User: The target is an ASCH domain-containing protein from Micrococcales, possibly just one domain of it. The site mixes greasy side chains, charged groups and loop backbone. How does a 70-residue minibinder cover the grease while giving the polar groups partners to replace water?

Target: MRILTVRQPWAWAIIHAGKDVENRTRNIAGMYRGPVAIHAGLAAFEKDNAAATAHRMAHGGETDTRIVFGAIIGVANLWAVHQDQDGGNCCPHRPVGGPGGSPWAERGAWHLCLDDARPLREPLPYRGALGLRDLPAIVVEQIGVLL

Starting binder: NDDDEDESEEGRKKILKKFLKELEGIFPSSKEKLQKELDNGKPVSEILLEAQKDPKLYDLFYEFKVKNAQ

The predicted pose of the binder on its target:
């Protein structure tokens, strides 16, 4: 399992709002596919975006509206990585909810395609990392207890 | 821009200390508790999550992050 550090509110959106594409300037995953721990970064918070809008529109359950920082908040599955083609039309079409691409995909970015998002029962305090780095086995065991 | 300082131990401590300063005038007993934990060597990531799990401190921490947002 590798850790992916994501700025808020985008990390919240991966776990709680169906954000199925993470956008990066480079292919930070290389050939890795499989489980990733979604870590909410401590340093940054971005406002006035689609994730912030989704968070504001969420109905008021504490778990649905709670954004935390500096912790692993969930896990997801990295199933594909590619560089943007045609402004995001290159991501898989969802038969029920979507046209030919993900609304979360950004033009010109490398798309880390995510599915099977699962929240932790409670956040696990942890430091952020650059790129997509391996987690120690003991941390992977702690995550498993909290799923 | 790859800013690792805020995710380093020193960067995390700086953020915690800045938040503790904001607590001083609002919840001084909570500031003292968290400061004591920092002085006693409790990991900064654990102290920050403890503050965010406290119902009276969560909104202050969230507003602290929003105030510094772009």
């Amino acid at each position: 399992m590798r850790i992916l550090t994501v700025r808020q509110p985008w990390a919240w959106a991966i776990i709680h709002a169906g954000k199925d594409v993470e956008n990066r300037t480079r292919n930070i995953a290389g050939m890795y596919r499989g489980p990733v721990a979604i870590h909410a970064g401590l340093a940054a918070f971005e406002k006035d975006n689609a994730a912030a809008t989704a968070h504001r529109m969420a109905h008021g359950g504490e778990t649905d509206t709670r954004i935390v920082f500096g912790a692993i908040i969930g896990v997801a599955n990295l199933w594909a990585v590619h560089q943007d083609q045609d402004g995001g039309n290159c991501c898989p079409h969802r038969p029920v909810g979507g046209p030919g691409g993900s609304p979360w995909a950004e033009r010109g970015a490398w798309h880390l395609c995510l599915d099977d998002a699962r929240p932790l029962r409670e956040p696990l305090p942890y430091r952020g990392a650059l790129g997509l780095r391996d987690l120690p086995a003991i941390v992977v065991e702690q995550i498993g207890v909290l799923l | 821009n790859d800013d690792d300082e805020d995710e380093s131990e020193e960067g995390r401590k700086k953020i915690l200390k800045k938040f503790l300063k904001e607590l001083e005038g609002i919840f001084p007993s909570s500031k003292e508790k968290l400061q004591k934990e920092l002085d006693n060597g409790k990991p900064v990531s654990e102290i920050l999550l403890e503050a965010q799990k406290d119902p009276k401190l969560y909104d202050l921490f969230y507003e602290f992050k929003v105030k510094n947002a772009q």

Reply: Each mutation to the binder tests that balance, and each step is compared with the running best. All structures and binding effects here are computed, not measured.

User: Does binding survive Ile15Val and Ser45Pro intact?

Reply: Yes, and it is predicted to improve. Ser45, in the binder's third helix, touches the target's Pro125; proline extends that contact to Tyr126 and Arg127, its rigid ring plausibly suiting this stretch. Val15, in the first helix, gives up isoleucine's contact with the target's Leu42. Neither can be credited alone, and both enter the running best.

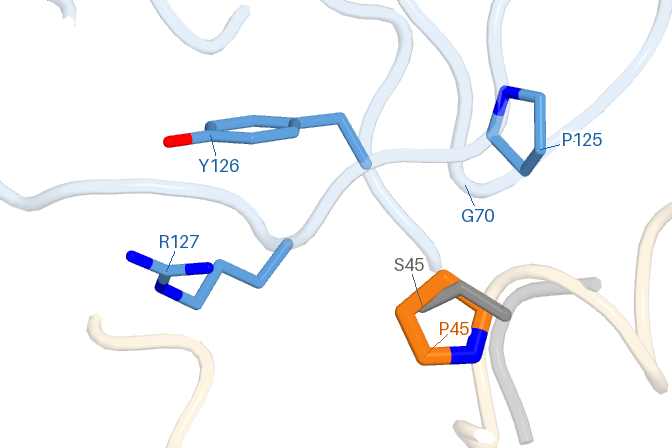
Ser45Pro beside the target's Pro125, Tyr126 and Arg127, with the old side chain gray, the new one orange and target residues blue. In every panel, a dashed line is a polar contact in that particular model; the discussion ignores those that don't recur across predictions.

User: What do Leu38Phe and Lys65Arg do to binding?

Reply: They strengthen predicted binding. In the fourth helix, Arg65 keeps lysine's hydrogen bond to the target's Leu42 backbone and its contact with Phe69, adding Ala44 and a backbone hydrogen bond with Phe45. Position 38, in the second helix, has no steady target contact either way, so any contribution is presumably indirect. Both carry forward.

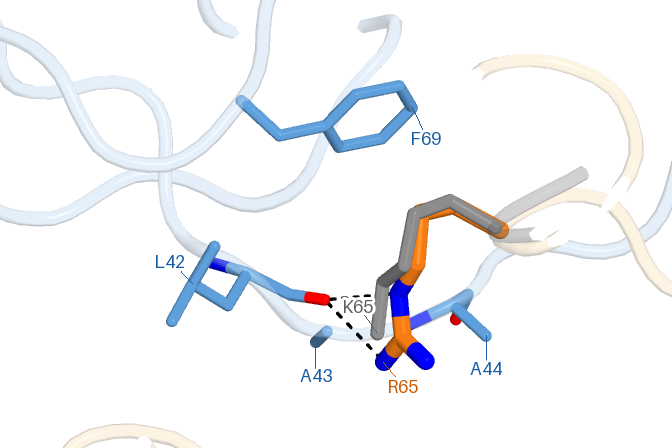
Lys65Arg with the target's Leu42, Ala44 and Phe69.

User: What do Gly11Lys, Arg12Tyr and the reversal Arg65Lys do to affinity?

Reply: They raise it, in the prediction. In the first helix, Lys11 reaches the target's Leu42, which glycine did not. Tyr12 keeps arginine's contacts with the target's Leu42 and Arg127, adding Gly70 and a hydrogen bond to Gly128's backbone. Lys65 retains its bond to Leu42. The binder resettles, and its Asp2 forms a salt bridge with the target's Arg7. The credit cannot be divided, and all three join the running best.

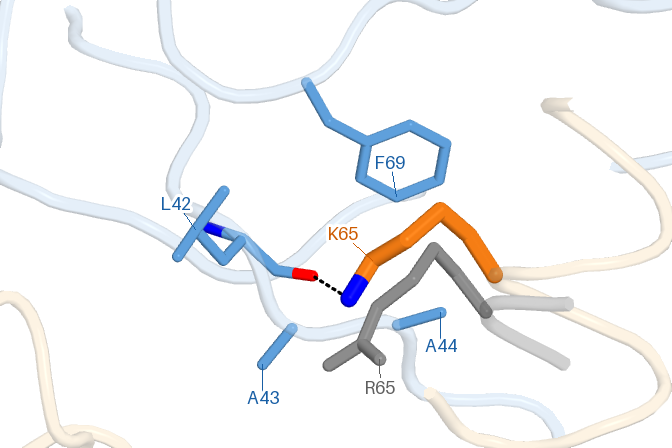
Arg65Lys with the target's Leu42, Ala44 and Phe69.

User: Should I expect Glu7Arg, Glu9Ser and Glu46Asp to leave binding intact, or change it?

Reply: Expect a large change for the worse. Glu7, in the binder's N-terminal loop, hydrogen-bonds to the backbone of the target's Leu42 and Gly128. Arginine loses both bonds and lies along Gly128 to Leu130, probably because it cannot accept hydrogen bonds as a carboxylate does. Ser9 and Asp46 keep their contacts with the target's Arg127 and Pro125. The running best stands.

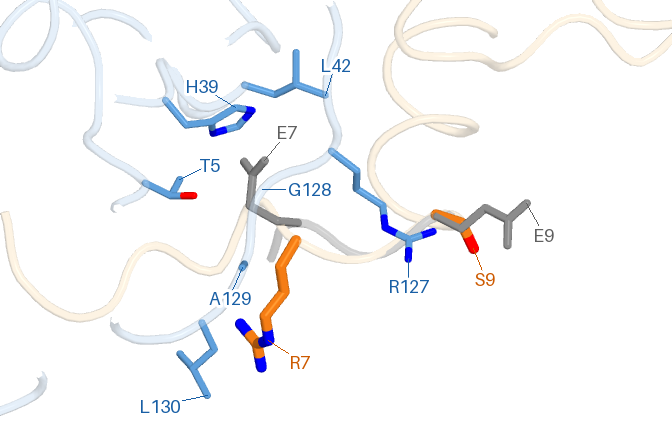
Glu7Arg and Glu9Ser near the target's Leu42, Arg127 and Gly128.

User: Does the variant with Glu7Trp and Leu49Phe weaken or strengthen the association?

Reply: It greatly weakens the modelled association and is dropped. Tryptophan also forfeits Glu7's bonds to the target's Leu42 and Gly128. In the third helix, Phe49 keeps leucine's contacts with the target's Pro123 and Pro125 but loses Val68. The binder shifts, suggesting that bulky rings fit poorly at one or both positions.

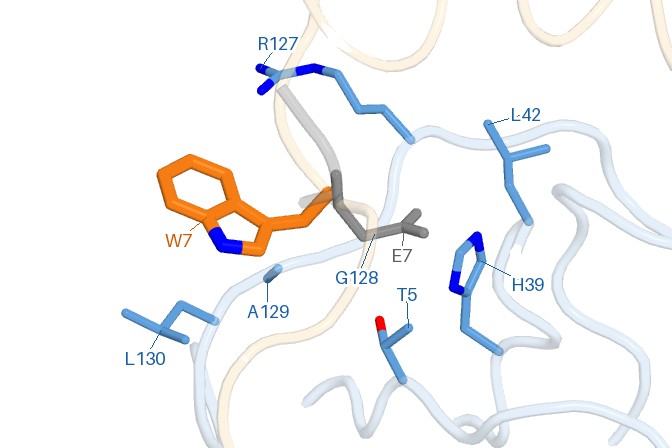
Glu7Trp near the target's Leu42, Gly128 and Leu130.

User: Does binding survive Glu5Tyr and Leu48Phe intact?

Reply: No, it is predicted to weaken, so neither stays. Tyr5 lies against the target's Thr5, Val6 and Arg7 but cannot make glutamate's salt bridge to Arg7. The binder's Asp3 also releases the target's Arg24 and Thr25. Phe48 meets the target's Leu42 more fully than leucine does, apparently without compensating.

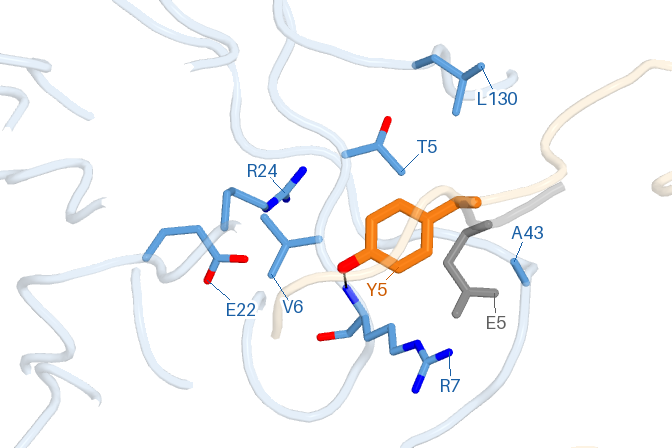
Glu5Tyr beside the target's Thr5, Val6 and Arg7.

User: What do Ser8Leu, Leu48Pro and Leu49Val do to binding?

Reply: They weaken predicted binding severely and are discarded. No reliable bound arrangement emerges, so the new contacts are unknown. Ser8 and Leu48 only graze the target beforehand, while Leu49 covers its Val68, Pro123 and Pro125. Proline within the third helix may disrupt it, and valine offers less reach.

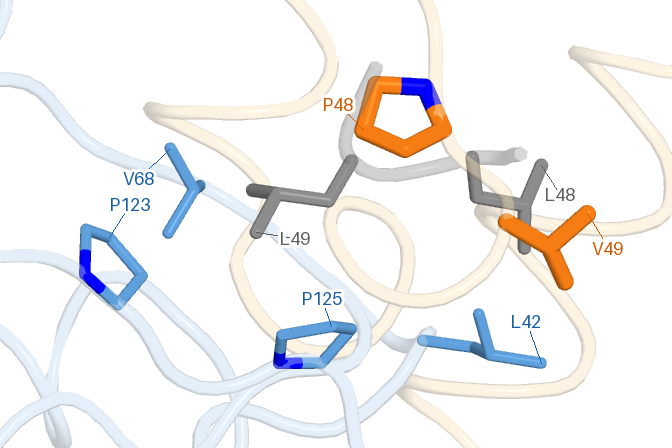
Leu48Pro and Leu49Val, overlaid on the earlier design's pose, near the target's Leu42, Val68, Pro123 and Pro125.

User: What do Glu7Gly, Pro45Met and Lys65Gly do to affinity?

Reply: They sharply reduce predicted affinity. The glycines remove the side chains that bond to the target's Leu42 backbone, Met45 loses the target's Pro125, and the binder moves. Stripping several anchors at once likely explains the loss. The running best is unchanged.

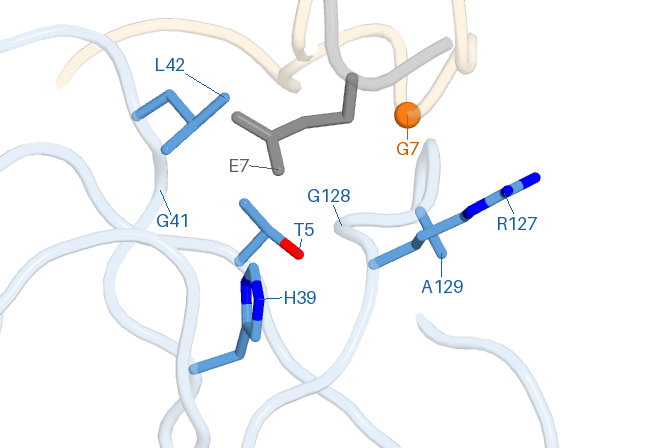
Glu7Gly near the target's Leu42, Arg127 and Gly128.

User: Should I expect Lys11Tyr, Gln52Trp and Phe61Leu to leave binding intact, or change it?

Reply: Expect a change for the worse, so these are set aside. Trp52, in the third helix, touches the target's Val68 and Phe69 but lacks glutamine's hydrogen bond to Phe69's backbone. Leu61, in the fourth, loses phenylalanine's contact with that same residue. Tyr11 still meets the target's Leu42, so the losses around Phe69 seem the likelier cause.

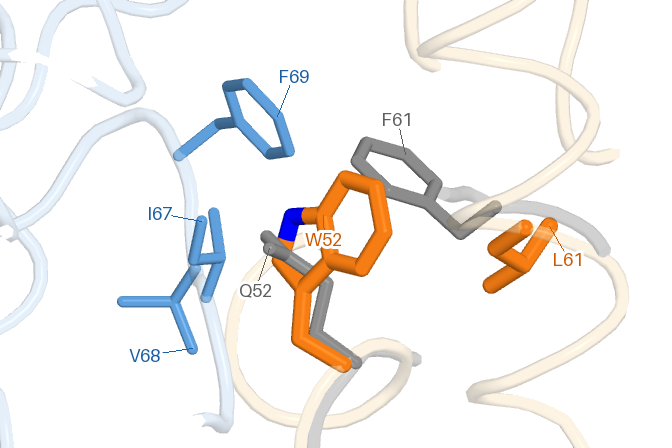
Gln52Trp and Phe61Leu beside the target's Ile67, Val68 and Phe69.

User: Does the variant with Glu7Val and Glu9Asp weaken or strengthen the association?

Reply: It weakens the computed association and is not kept. Val7 retains a main-chain hydrogen bond to the target's Arg127, but its hydrocarbon side chain cannot bond to Leu42 or Gly128. Asp9 gains a salt bridge with the target's Arg127, which seems insufficient compensation.

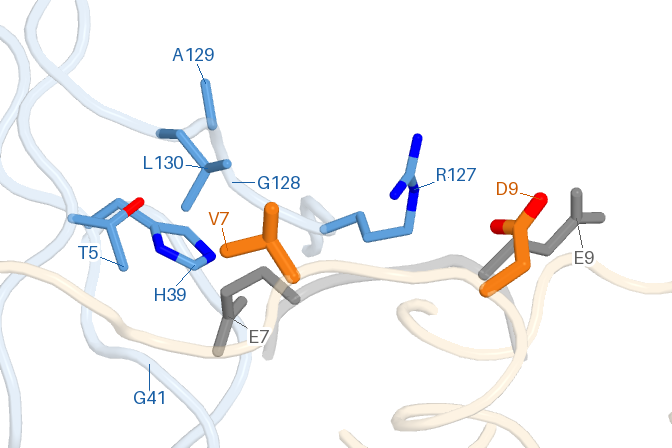
Glu7Val and Glu9Asp near the target's Arg127, Gly128 and Leu130.

User: Does binding survive Glu9Gln, Asp59Leu and Val66Ala intact?

Reply: No, it is predicted to weaken greatly, and the running best stays. Val66 rests against the target's His55 and Phe69, and alanine loses both. The binder's Tyr62 also leaves the target's His59 and Ile67. Gln9 keeps the target's Arg127, and Leu59 merely brushes His59, so a loosened fourth helix is a plausible cause.

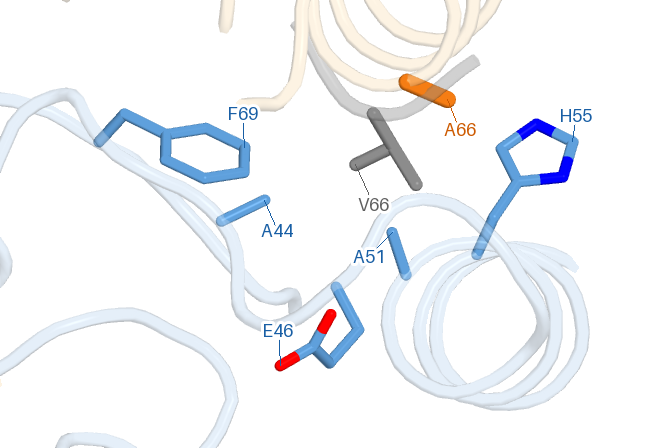
Val66Ala near the target's Ala51, His55 and Phe69.

User: What do Glu7Asp and Lys65Arg do to binding?

Reply: They weaken predicted binding and are dropped. Asp7 keeps the bonds to the target's Leu42 and Gly128 but loses Thr5 and Gly41, while the binder's Tyr12 loses its bond to Gly128. Arg65 still bonds to the target's Leu42. Since that arginine featured in an earlier gain, aspartate's shorter reach is the likelier culprit.

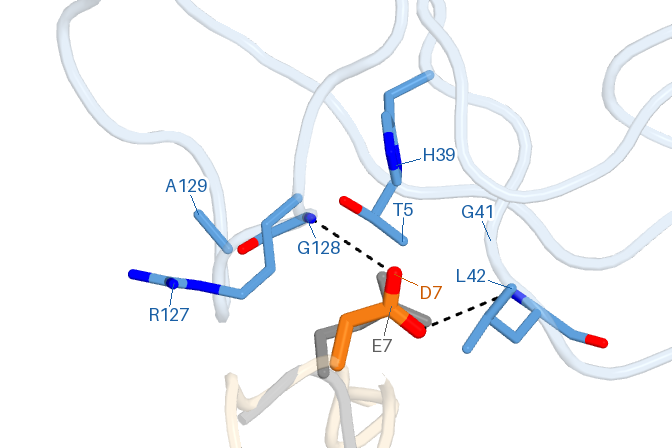
Glu7Asp near the target's Thr5, Gly41, Leu42 and Gly128.

User: What do Tyr12Val and Tyr62Ser do to affinity?

Reply: They reduce predicted affinity steeply, so both tyrosines stay. Val12 keeps the target's Leu42 and Arg127 but loses Gly70 and the bond to Gly128. Ser62 gives up tyrosine's hydrogen bond to the target's His55 and its contacts with His59 and Ile67. The binder repositions, perhaps because neither small residue spans the gap.

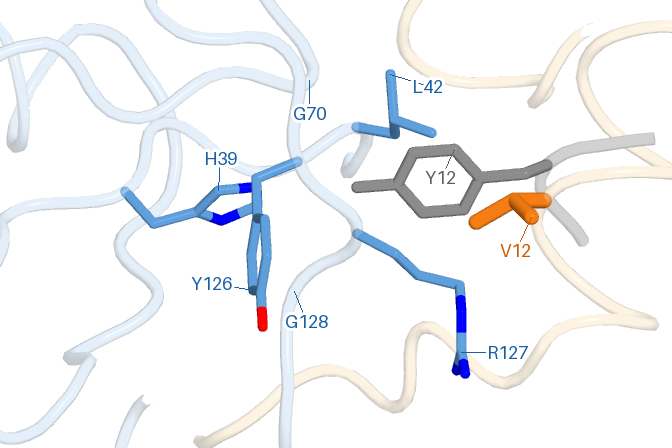
Tyr12Val near the target's Leu42, Gly70, Arg127 and Gly128.

User: Should I expect Asp2Lys, Leu48Tyr and Gln52Arg to leave binding intact, or change it?

Reply: Expect it to become much worse; none carries forward. Lys2 loses aspartate's salt bridges to the target's Arg7 and Arg24, and probably meets repulsion there. Tyr48 contacts the target's Leu42, and Arg52 preserves the bond to Phe69's backbone, but the binder's Lys53 loses its salt bridge with the target's Glu122.

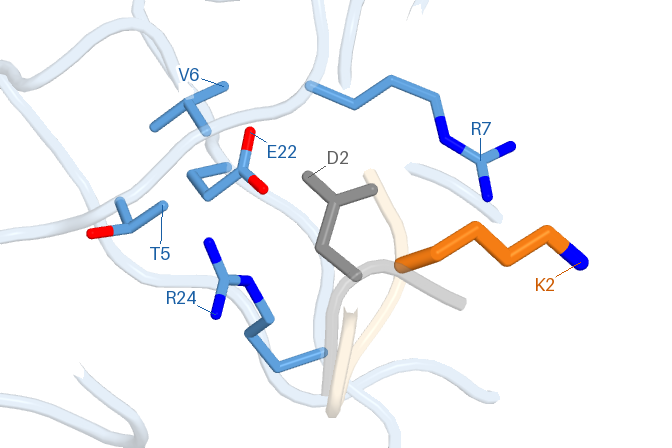
Asp2Lys near the target's Arg7, Glu22 and Arg24.

User: Does the variant with Asn1Glu and Lys65Val weaken or strengthen the association?

Reply: It weakens the modelled association, leaving the running best in place. Position 1 hardly meets the target either way. Val65 keeps the target's Phe69 but cannot hydrogen-bond to Leu42, suggesting that this position needs a long donor. The binder's Tyr62 also loses its bond to the target's His55.

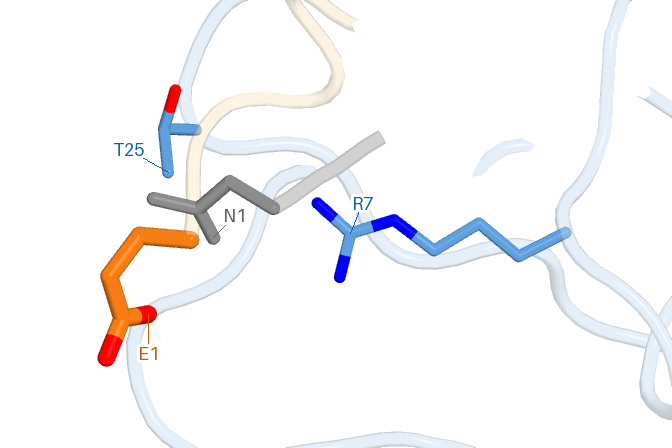
Asn1Glu near the target's Arg7 and Thr25.

User: Does binding survive Tyr58His and Tyr62Ile intact?

Reply: No, it is predicted to weaken, and neither is kept. His58 still touches the target's Arg66 but loses tyrosine's contact and hydrogen bond with Ile67. Ile62 trades the target's His55, His59 and Ile67 for Ala54. Both fourth-helix positions seem to benefit from a ring tipped with a hydroxyl.

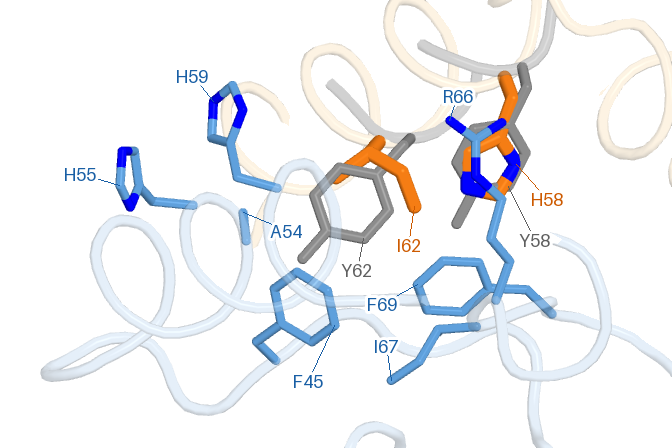
Tyr58His and Tyr62Ile near the target's Ala54, His55, His59, Arg66 and Ile67.

User: What do Asp2Lys, Tyr12Met and Tyr62Trp do to binding?

Reply: They weaken predicted binding greatly and are discarded. Lys2 again lacks the salt bridges, making a backbone hydrogen bond with the target's Asn23 instead. Met12 loses the bond to the target's Gly128. Trp62 touches the target's Ile67 and Phe69 but leaves both histidines, suggesting that bulk cannot replace tyrosine's hydroxyl.

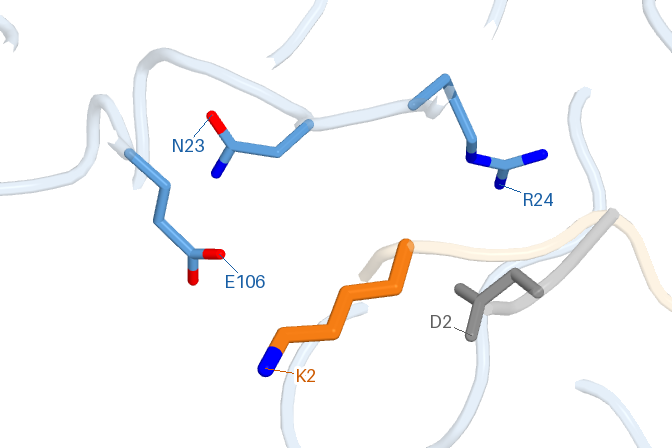
Asp2Lys, with the old binder overlaid on the new pose, near the target's Asn23 and Arg24.

User: Which design comes out best overall?

Reply: The one from the third step, carrying Gly11Lys, Arg12Tyr, Ile15Val, Leu38Phe and Ser45Pro, with Lys65 restored. It is predicted to bind far better than the start, with a confidently modelled interface.

Final binder: NDDDEDESEEKYKKVLKKFLKELEGIFPSSKEKLQKEFDNGKPVPEILLEAQKDPKLYDLFYEFKVKNAQ

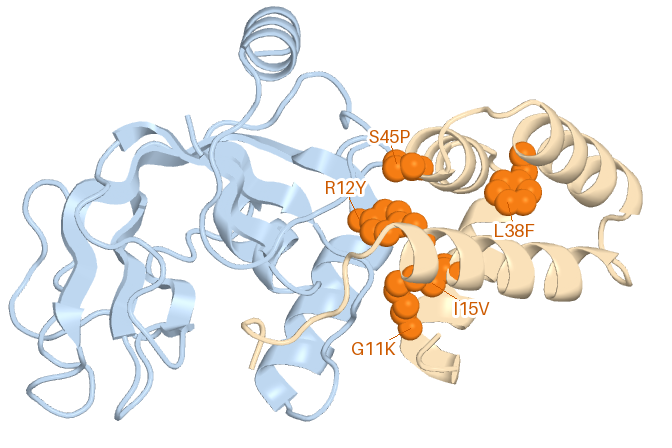
The final complex, with the target pale blue, the binder pale orange and side chains that differ from the start as orange spheres.

User: So what does this target want from a binder?

Reply: The predictions favor an acidic N-terminal loop, with Asp2, Asp3 and Glu5 facing the target's Arg7 and Arg24. They favor polar side chains long enough to reach target backbone: Glu7 to Leu42 and Gly128, Gln52 to Phe69, and lysine or arginine at 65 to Leu42. Tyrosines at binder positions 12, 58 and 62 combine surface contact with hydrogen bonds, to the target's Gly128, Ile67 and His55 respectively. The binder's Pro45 and Leu49 cover the patch around the target's Pro125, while its Phe61 and Val66 meet the target's Phe69.

The predictions disfavor positive charge at binder position 2, proline at 48, shrinking Val66, and trading hydrogen-bonding side chains for plain bulk. Every replacement for Glu7, even aspartate, belongs to a poorer design. Because the mutations come in groups, these single-position preferences remain inferences.